# Mutating a minibinder against Cas2

A lone tryptophan sits on a helix of Cas2, a CRISPR-associated endoribonuclease from Thermotogaceae, just beyond a strand with an exposed backbone edge. This protein is our target, and the design set against it is an 85-residue minibinder.

Target sequence: MSGTPGYLVSYDVSDDRRRRKVERIISERGVRIQYSCFYCPVDRRAILNLLIRLMKIIDKTKDSIIAVSLSKDWEKLTIGTLRNPVASRRNERRVI

Starting binder sequence: SAEFLSFEELSEEERRRLRRKFPRAYALAVALYAIAKLSKDNSPEAKRKRKKLEELNERLDKAARAGDKKEQNKVIEEIINVALS

Modelled complex:
């Protein structure tokens, strides 16, 4: 079997409270690799469930979210700043 | 709205729309594909290209956090050019 599926999740959420909640939920399944962009090493069912949860939080008239499936070889993208610096903190919740 | 796309299966119109609506996500996806394709290439050129893309991603991150739209657009264009060169 070639590599594990993964998804780039990007969002545009202007409200600070909604944005922090979106980020907390995405962080359960992925790691930040850029401002408002996470990588989620999960399968298609998990990413669709994630999107369903996020849709309950966002303001559909103001906010946008996208999940983009990447090729199976993307797992080799762990070099440098595209590495998962947040993964070492996966058990640490944000202080709210 | 929420969207679900497969980057490898994008039509030209879908690609243009993604670039227009989510330019940072588009640039990052292009960069990640370029880095993945370079993963087997240990040449100095491939290493330099990977490092350049990582540096540009950090620069884009800083510009986005600062709300600097002019810098963001400039870096996005450079990422795409480097990744596709």
């Amino acid at each position: 079997m070639s590599g594990t599926p993964g998804y780039l999740v990007s969002y545009d959420v202007s409200d600070d409270r909604r944005r922090r909640k979106v980020e907390r939920i995405i962080s359960e399944r992925g790691v930040r690799i850029q401002y408002s962009c996470f990588y989620c090493p999960v399968d298609r069912r998990a990413i669709l469930n994630l999107l369903i949860r996020l849709m309950k939080i966002i303001d559909k008239t103001k906010d946008s979210i996208i999940a983009v499936s990447l090729s199976k070889d993307w797992e080799k993208l762990t070099i440098g700043t595209l590495r998962n610096p947040v993964a070492s903190r996966r058990n640490e919740r944000r202080v709210i | 709205s929420a969207e679900f796309l497969s980057f490898e299966e994008l039509s030209e119109e879908e690609r243009r729309r993604l670039r227009r609506k989510f330019p940072r996500a588009y640039a990052l996806a292009v960069a990640l594909y370029a880095i993945a394709k370079l993963s087997k290439d240990n040449s100095p050129e491939a290493k330099r290209k990977r490092k350049k893309l990582e540096e540009l991603n950090e620069r884009l991150d800083k510009a986005a956090r600062a709300g600097d739209k002019k810098e963001q657009n400039k870096v996005i264009e450079e990422i795409i050019n480097v990744a596709l060169s």

All structures and outcomes here are computed predictions about the interface, not measurements.

At the start, the binder's first strand pairs with the target's backbone at Asp63, Ile65, Ala67 and Ser69. Its second helix rests against target Leu77 and Leu82, and its third against target Gln34 and Tyr35. Each step mutates the best design so far. Mutated residues always belong to the binder, and the residues they touch belong to the target.

## Step 1: Phe4 to Leu, Leu5 to Val, Leu32 to Ile

On the strand, Phe4 lies against Tyr7, Arg44, Ile47 and Leu48, and Leu5 against Ile66. Leu32, in the second helix, touches Leu77 and Leu82.

Computed binding goes up, and all three mutations are carried forward. Leu4 trades Arg44 for Ala67, Val5 adds Val68, and Ile32 keeps the same partners. Valine's branched side chain favors strands and may steady the pairing, though its contribution is not isolated.

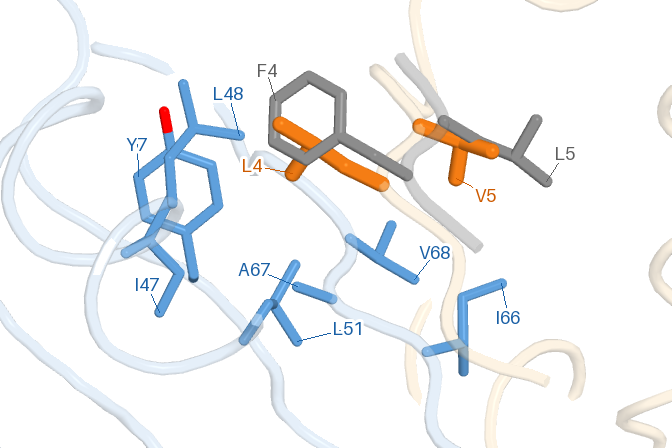
Phe4 to Leu and Leu5 to Val near target Tyr7, Ile47 and Val68, with old side chains gray, new ones orange and target residues blue. The close-ups each come from a single predicted structure, whose polar contacts are dashed; some don't hold up in repeat predictions, and the text doesn't count them.

## Step 2: Val5 to Asp, Phe7 to Leu, Ala29 to Ser

Val5 touches Ile66 and Val68, Phe7 in the following loop also meets Val68, and Ala29 in the second helix grazes Leu8 and Leu70.

The predicted loss is large. No reliable bound arrangement emerges, so new contacts are unknown, but placing a charged aspartate against hydrophobic side chains is a plausible cost.

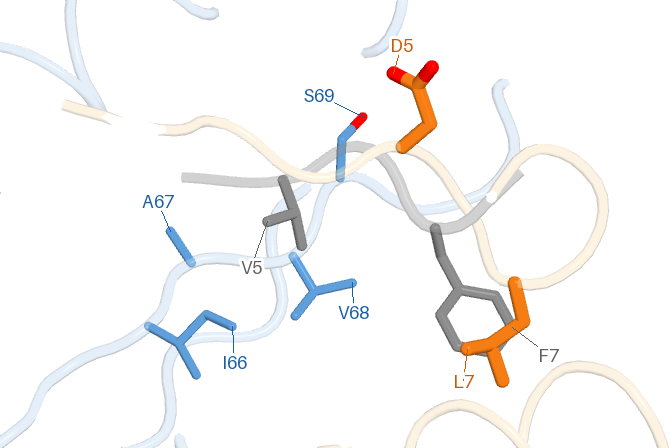
Val5 to Asp and Phe7 to Leu, overlaid on the earlier pose beside target Ile66 and Val68.

## Step 3: Phe22 to Gln, Ala29 to Val, Arg65 to Asp

The loop residue Phe22 covers Ser64, Ile65 and Ile66. Ala29 skims Leu8 and Leu70, while Arg65, in the third helix, leans on Tyr35 near the similarly charged Arg32.

Computed binding drops sharply. Gln22 hydrogen-bonds to Ser64 but leaves Ile65, and Asp65 has no stable partner. Val29 reaches Val68 as binder Phe7 loses both that contact and its backbone bond to Ser69, suggesting crowding.

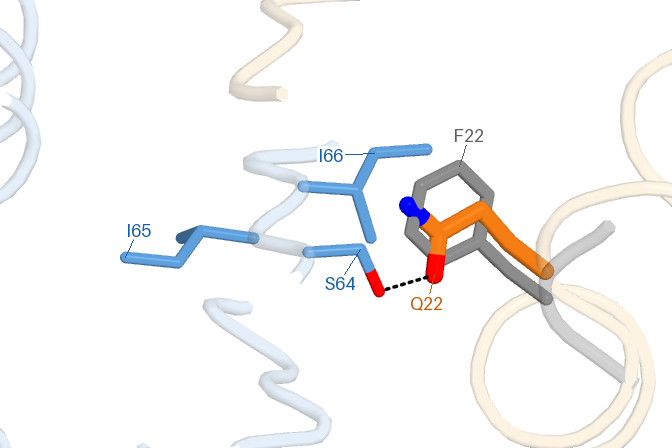
Phe22 to Gln beside target Ser64, Ile65 and Ile66.

## Step 4: Ser1 to Gly, Ala25 to Gly

Ser1 pairs its backbone with Asp63 and Ile65. Ala25, in the second helix, lightly touches Leu8, Ser10 and Ile66.

The pair is predicted to be very damaging, and the binder cannot be placed with confidence. Glycine's flexibility may loosen the strand, the helix or both.

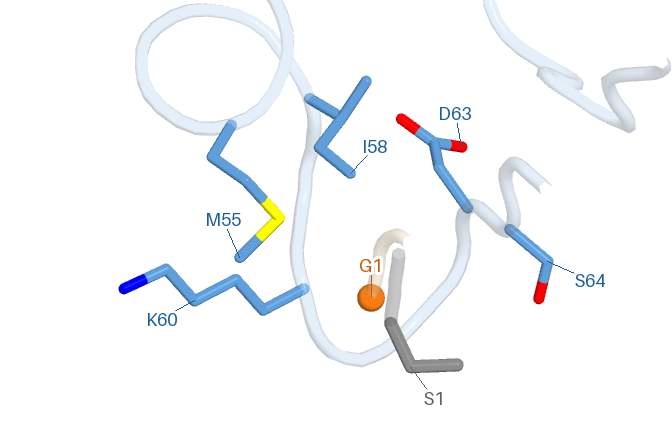
Ser1 to Gly near target Asp63 and Ser64.

## Step 5: Ala25 to His, Lys40 to Gln

Ala25 sits just within reach of Leu8, Ser10 and Ile66. Lys40, farther along the helix, has no lasting contact.

The result is a predicted loss. His25 presses against Ser10, Tyr11 and Ile66, and Gln40 brushes Leu77, but binder Phe7 and Asn57 lose hydrogen bonds to Ser69 and Gln34, respectively. The bulkier ring may wedge the surfaces apart.

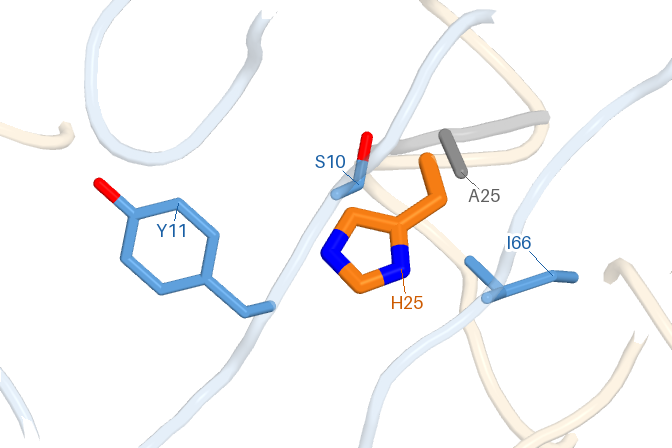
Ala25 to His beside target Ser10, Tyr11 and Ile66.

## Step 6: Leu28 to Phe, Glu58 to Arg

Leu28, in the second helix, contacts Gln34 and Cys37. Glu58, in the third, has no regular partner.

Computed binding goes down. Phe28 gains Leu8 and Ile33 but leaves Cys37, Arg58 stays free, and binder Tyr33 no longer rests against Ser71. The larger side chain may nudge the helix out of position.

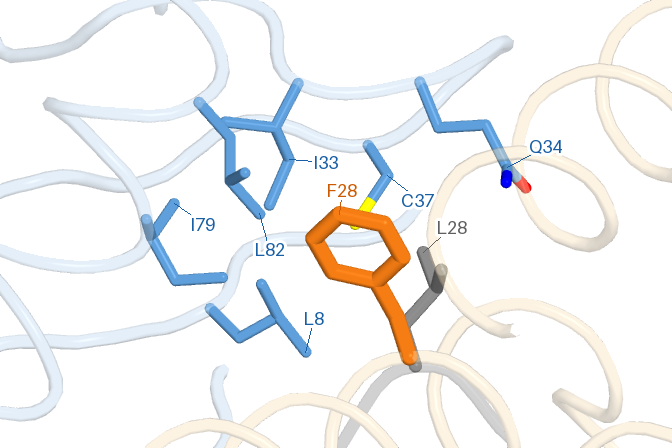
Leu28 to Phe among target Leu8, Ile33, Gln34 and Cys37.

## Step 7: Ser1 to Ile, Ala25 to Gly

Ser1 begins the pairing at Asp63 and Ile65, and Ala25 grazes Leu8, Ser10 and Ile66.

This combination is predicted to be damaging. Ile1 keeps the pairing and adds Ser64, while Gly25 slips away from Leu8. The loss is milder than in step 4, which differs only at position 1, so isoleucine is favored over glycine there, perhaps because it holds a strand shape better.

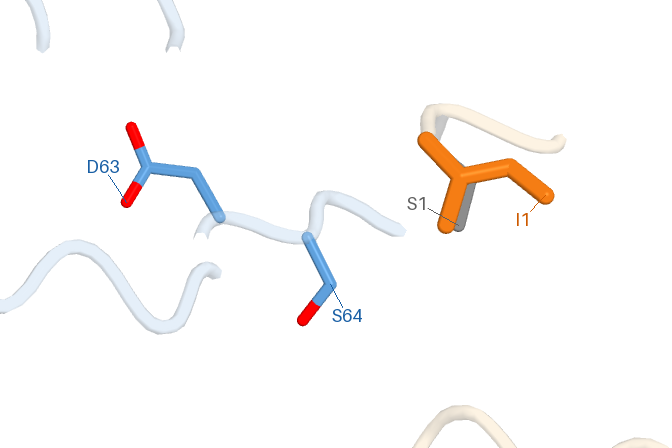
Ser1 to Ile beside target Asp63 and Ser64.

## Step 8: Leu4 to Phe, Val5 to Phe, Tyr33 to Glu

Leu4 nestles among Tyr7, Ile47, Leu48 and Ala67, and Val5 meets Ile66 and Val68. Tyr33, in the second helix, covers Leu70 and Ser71 and hydrogen-bonds to the latter's backbone.

Computed binding falls. Phe4 exchanges Ile47 and Leu48 for Arg44, Phe5 retains valine's partners, and Glu33 disengages. Lost packing at positions 4 and 33 could each contribute.

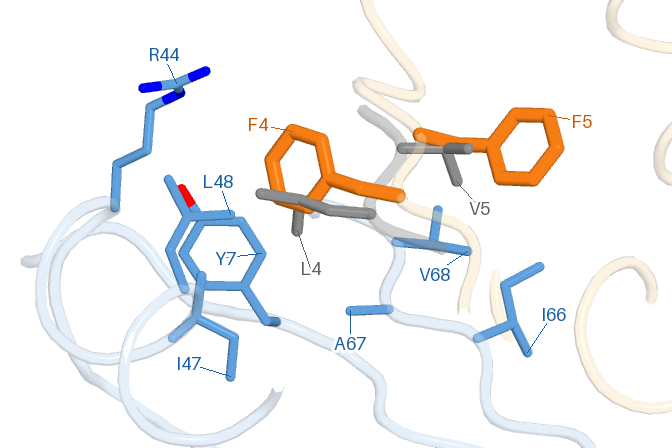
Leu4 to Phe and Val5 to Phe near target Tyr7, Arg44, Ile66 and Val68.

## Step 9: Ser1 to Leu, Glu3 to Arg

Both residues pair through their backbones, Ser1 with Asp63 and Ile65, and Glu3 with Ile65 and Ala67. Glu3 also touches Ile66.

A predicted loss follows. Arg3 preserves glutamate's contacts, but Leu1 loses Asp63 and the binder shifts. The tip of the strand may be fraying.

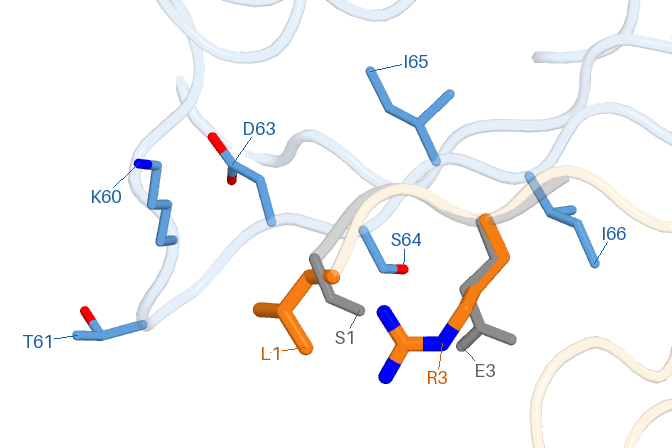
Ser1 to Leu and Glu3 to Arg along target Asp63, Ile65 and Ile66.

## Step 10: Glu3 to Lys, Ile32 to Ser, Asp61 to Gln

Glu3 lies over Ile66, and Ile32 against Leu77 and Leu82. Asp61, in the third helix, hydrogen-bonds with Gln34 and the backbone of Tyr35.

Computed binding goes down steeply. The binder repositions, with Ser32 bonding to Ser71 and touching the tryptophan, Trp74. Lys3 leaves Ile66, and Gln61 merely brushes Thr81. The new polar contacts apparently cannot replace the lost packing and third-helix bonds.

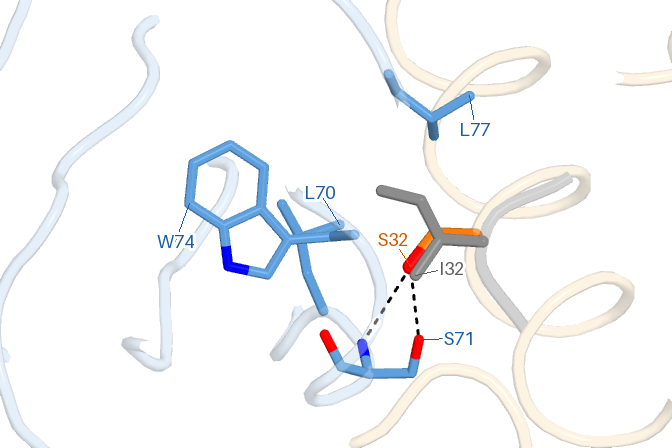
Ile32 to Ser near target Ser71, Trp74 and Leu77, with the old binder overlaid on the new pose.

## Step 11: Ile35 to Gln, Ala64 to Glu

Ile35, in the second helix, skims Thr78 and Ile79. Ala64, in the third, rests on Tyr35.

The mutations are predicted to be tolerated, with no clear change, and are not kept. Gln35 grazes Thr81, while Glu64 retains Tyr35 and bonds to the backbone of Ser36. Surface hydrogen bonds often add little because they replace bonds to water, which may apply here.

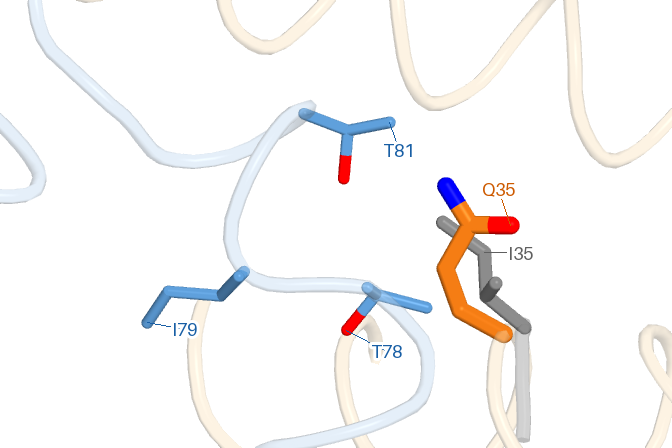
Ile35 to Gln near target Thr78, Ile79 and Thr81.

## Step 12: Leu18 to Ala, Lys40 to Met

Leu18, in the first helix, only just reaches Ile66, and Lys40 has no steady partner.

The prediction is a large loss. Met40 finds Leu77, but Ala18 loses touch with the target, binder Glu3 leaves Ile66, and binder Phe7 unpairs from Ser69. Leu18 may support the binder's own fold, which interface contacts would not reveal.

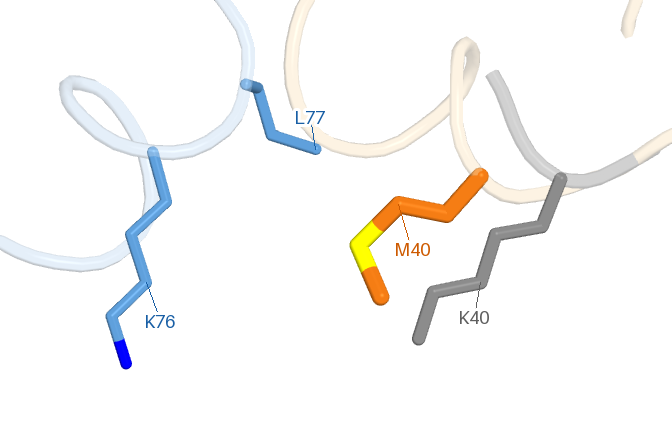
Lys40 to Met beside target Lys76 and Leu77.

## Step 13: Ser1 to Met, Ala36 to Pro, Glu58 to Gly

Ser1 pairs with Asp63 and Ile65, Ala36 in the second helix touches Leu77, and Glu58 is unengaged.

Computed binding stays about level, so the best design so far stands. Met1 maintains the pairing, Pro36 meets Trp74, and Gly58 remains free. Proline and glycine usually weaken helices, and the contacts do not explain their tolerance here.

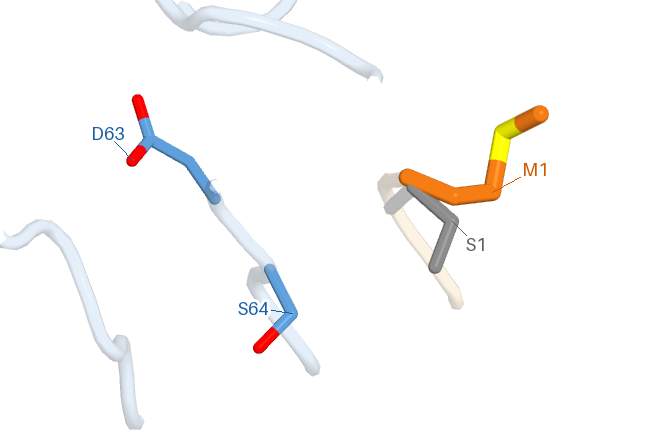
Ser1 to Met beside target Asp63 and Ser64.

## Step 14: Glu3 to Asp, Phe7 to Arg, Glu8 to Ala

Glu3 pairs with Ile65 and Ala67. In the loop, Phe7 covers Val68 and bonds to Ser69, while Glu8 brushes Ser71.

These mutations are predicted to be severely damaging, leaving no trustworthy model of the complex. Aspartate's poor fit to strands and arginine's charge beside Val68 are both possible causes.

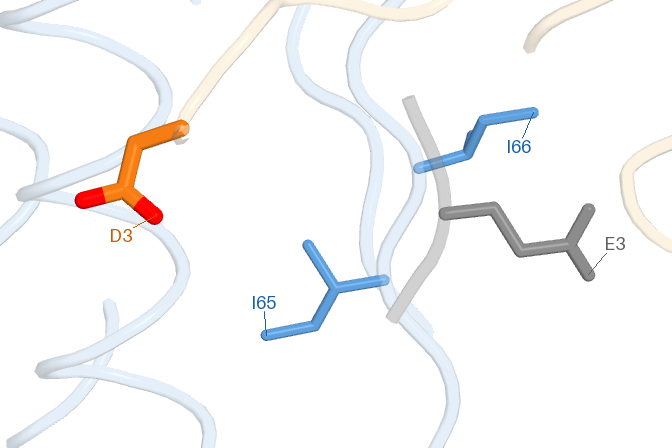
Glu3 to Asp, overlaid on the earlier pose beside target Ile65 and Ile66.

## Step 15: Glu3 to Phe, Glu58 to Thr, Leu60 to His

Glu3 lies across Ile66. In the third helix, Glu58 has no stable contact and Leu60 grazes Gln34.

Computed binding plunges, and the binder's placement is too uncertain to read contacts from. Phenylalanine generally suits strands, so its bulk, the lost negative charges or a disturbed third helix seem likelier explanations than strand preference.

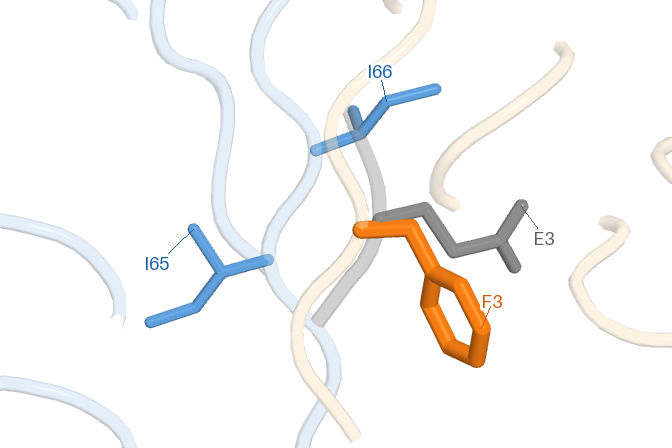
Glu3 to Phe beside target Ile65 and Ile66.

## Step 16: Ala2 to Val, Glu54 to Lys

From the strand, Ala2 touches Met55 on a target helix. Glu54, in the binder's third helix, skims Gly80 and Thr81.

The pair brings a predicted gain and is carried forward. Val2 reaches Leu51 as well as Met55, while Lys54 only brushes Thr81 and Asn84. Elsewhere, binder Glu8 bonds to Ser71, and binder Ile35 and Ala36 settle against Thr78 and Trp74. Fuller hydrophobic packing by valine is a reasonable explanation, although lysine may contribute.

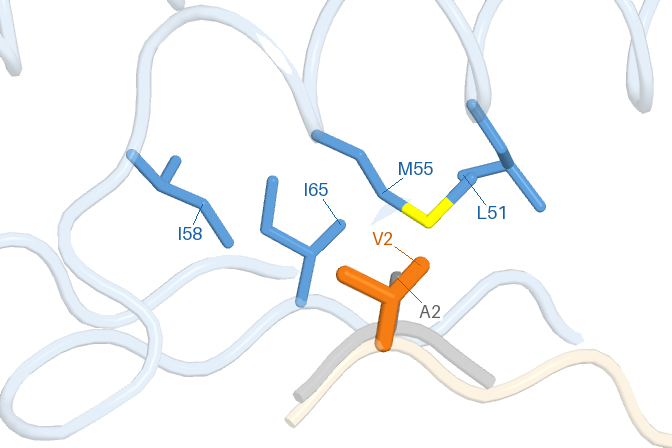
Ala2 to Val near target Leu51, Met55, Ile58 and Ile65.

## Step 17: Ile35 to Met, Asn57 to Leu

Ile35 now contacts Thr78, Thr81 and Leu82. Asn57, in the third helix, hydrogen-bonds to Gln34 and the backbone of Leu82.

The change is predicted to be advantageous, and both mutations are kept. Yet Met35 has no lasting partner, and Leu57 retains only its own backbone's bond to Gln34. The contacts do not account for the gain. One possibility is that leucine, a better helix former than asparagine, steadies the binder.

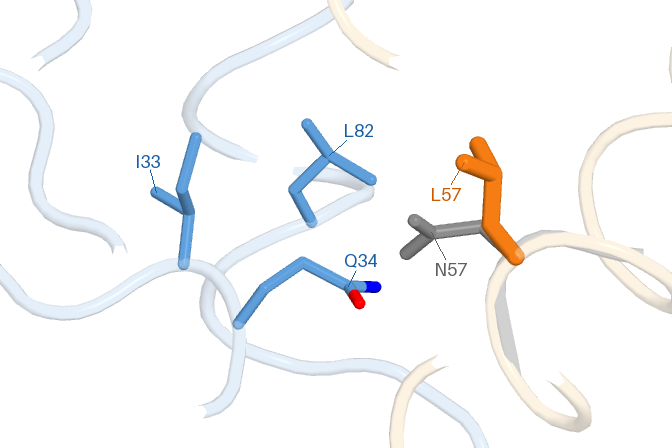
Asn57 to Leu near target Ile33, Gln34 and Leu82.

## Step 18: Val2 to Gln, Arg65 to Asn

Val2 sits against Leu51 and Met55. Arg65 leans on Tyr35 and now forms a salt bridge with Glu92.

A large predicted loss results. Gln2 keeps only Met55, and Asn65 only Tyr35. Putting an amide on a hydrophobic patch and removing a charge pair could both be costly.

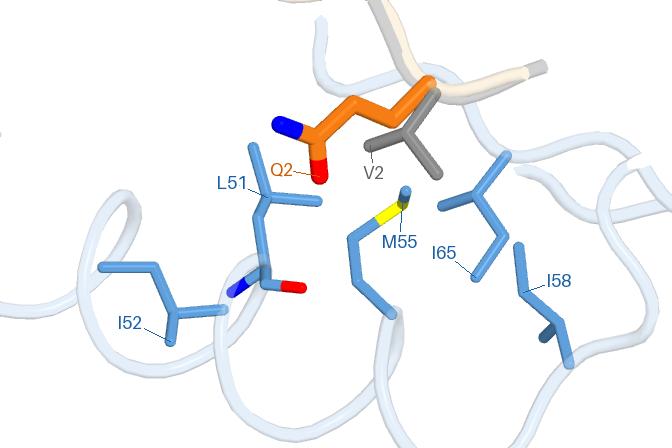
Val2 to Gln near target Leu51 and Met55.

## Step 19: Glu3 to Leu, Leu60 to Ser

Glu3 now contacts the target only through backbone bonds to Ile65 and Ala67. Leu60 lightly touches Gln34.

Computed binding falls a long way. Leu3 stays paired and gains Ile66 as binder Val5 loses it, while Ser60 still grazes Gln34. These modest changes hardly explain the size of the loss, and Leu60 may matter within the binder's fold.

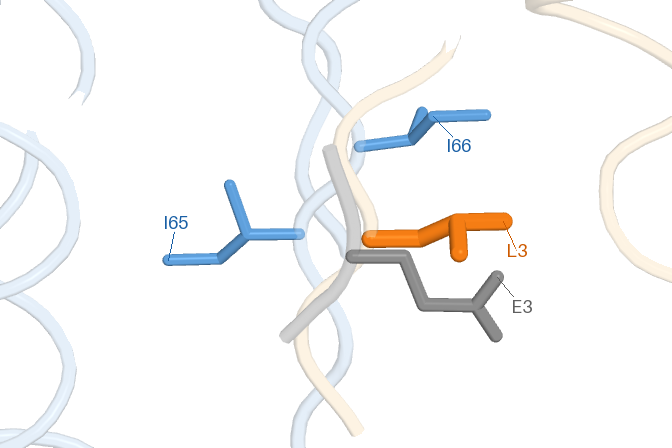
Glu3 to Leu beside target Ile65 and Ile66.

## The resulting design

The best design overall comes from step 17. It carries Ala2 to Val, Phe4 to Leu, Leu5 to Val, Leu32 to Ile, Ile35 to Met, Glu54 to Lys and Asn57 to Leu. Its computed binding is far above that of the starting design, and its interface is predicted with confidence.

Final binder sequence: SVELVSFEELSEEERRRLRRKFPRAYALAVAIYAMAKLSKDNSPEAKRKRKKLKELLERLDKAARAGDKKEQNKVIEEIINVALS

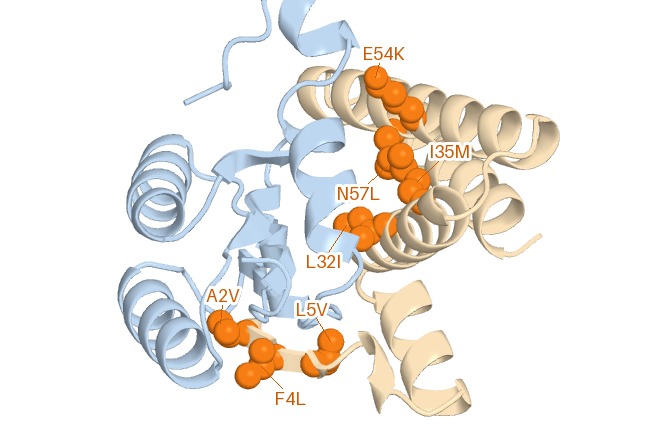
The whole final complex, with the target pale blue, the binder pale orange and side chains that differ from the start as orange spheres.

## What this target wants from a binder

The predictions favor a binder strand paired with the target's backbone from Asp63 to Ser69 and lined with medium-sized hydrophobic side chains. Binder Val2 meets Leu51 and Met55, Leu4 fits among Tyr7, Ile47 and Leu48, and Val5 covers Ile66 and Val68. Around this strand, the favored design places the aromatic rings of Phe7, Phe22 and Tyr33 on target Val68, Ile66 and Leu70, respectively.

On the binder's helices, the predictions favor alanine at positions 25 and 29, leucine at 28, and a hydrophobic Ile32, which ends up against target Leu70, Trp74, Thr78 and Leu82. Binder Asp61 and Arg65 supply polar anchors to the Tyr35 backbone and to Glu92. Binder position 35 appears more permissive.

Because mutations come in groups, most single-position preferences remain inferences. With that caution, the predictions argue against glycine at the strand's tip, polar or charged groups on the hydrophobic patches, and extra bulk where the second helix lies close to the target. They also favor leaving binder Glu3, Leu18 and Leu60 alone: their side chains touch little of the target, yet every variant that replaces one has lower computed binding.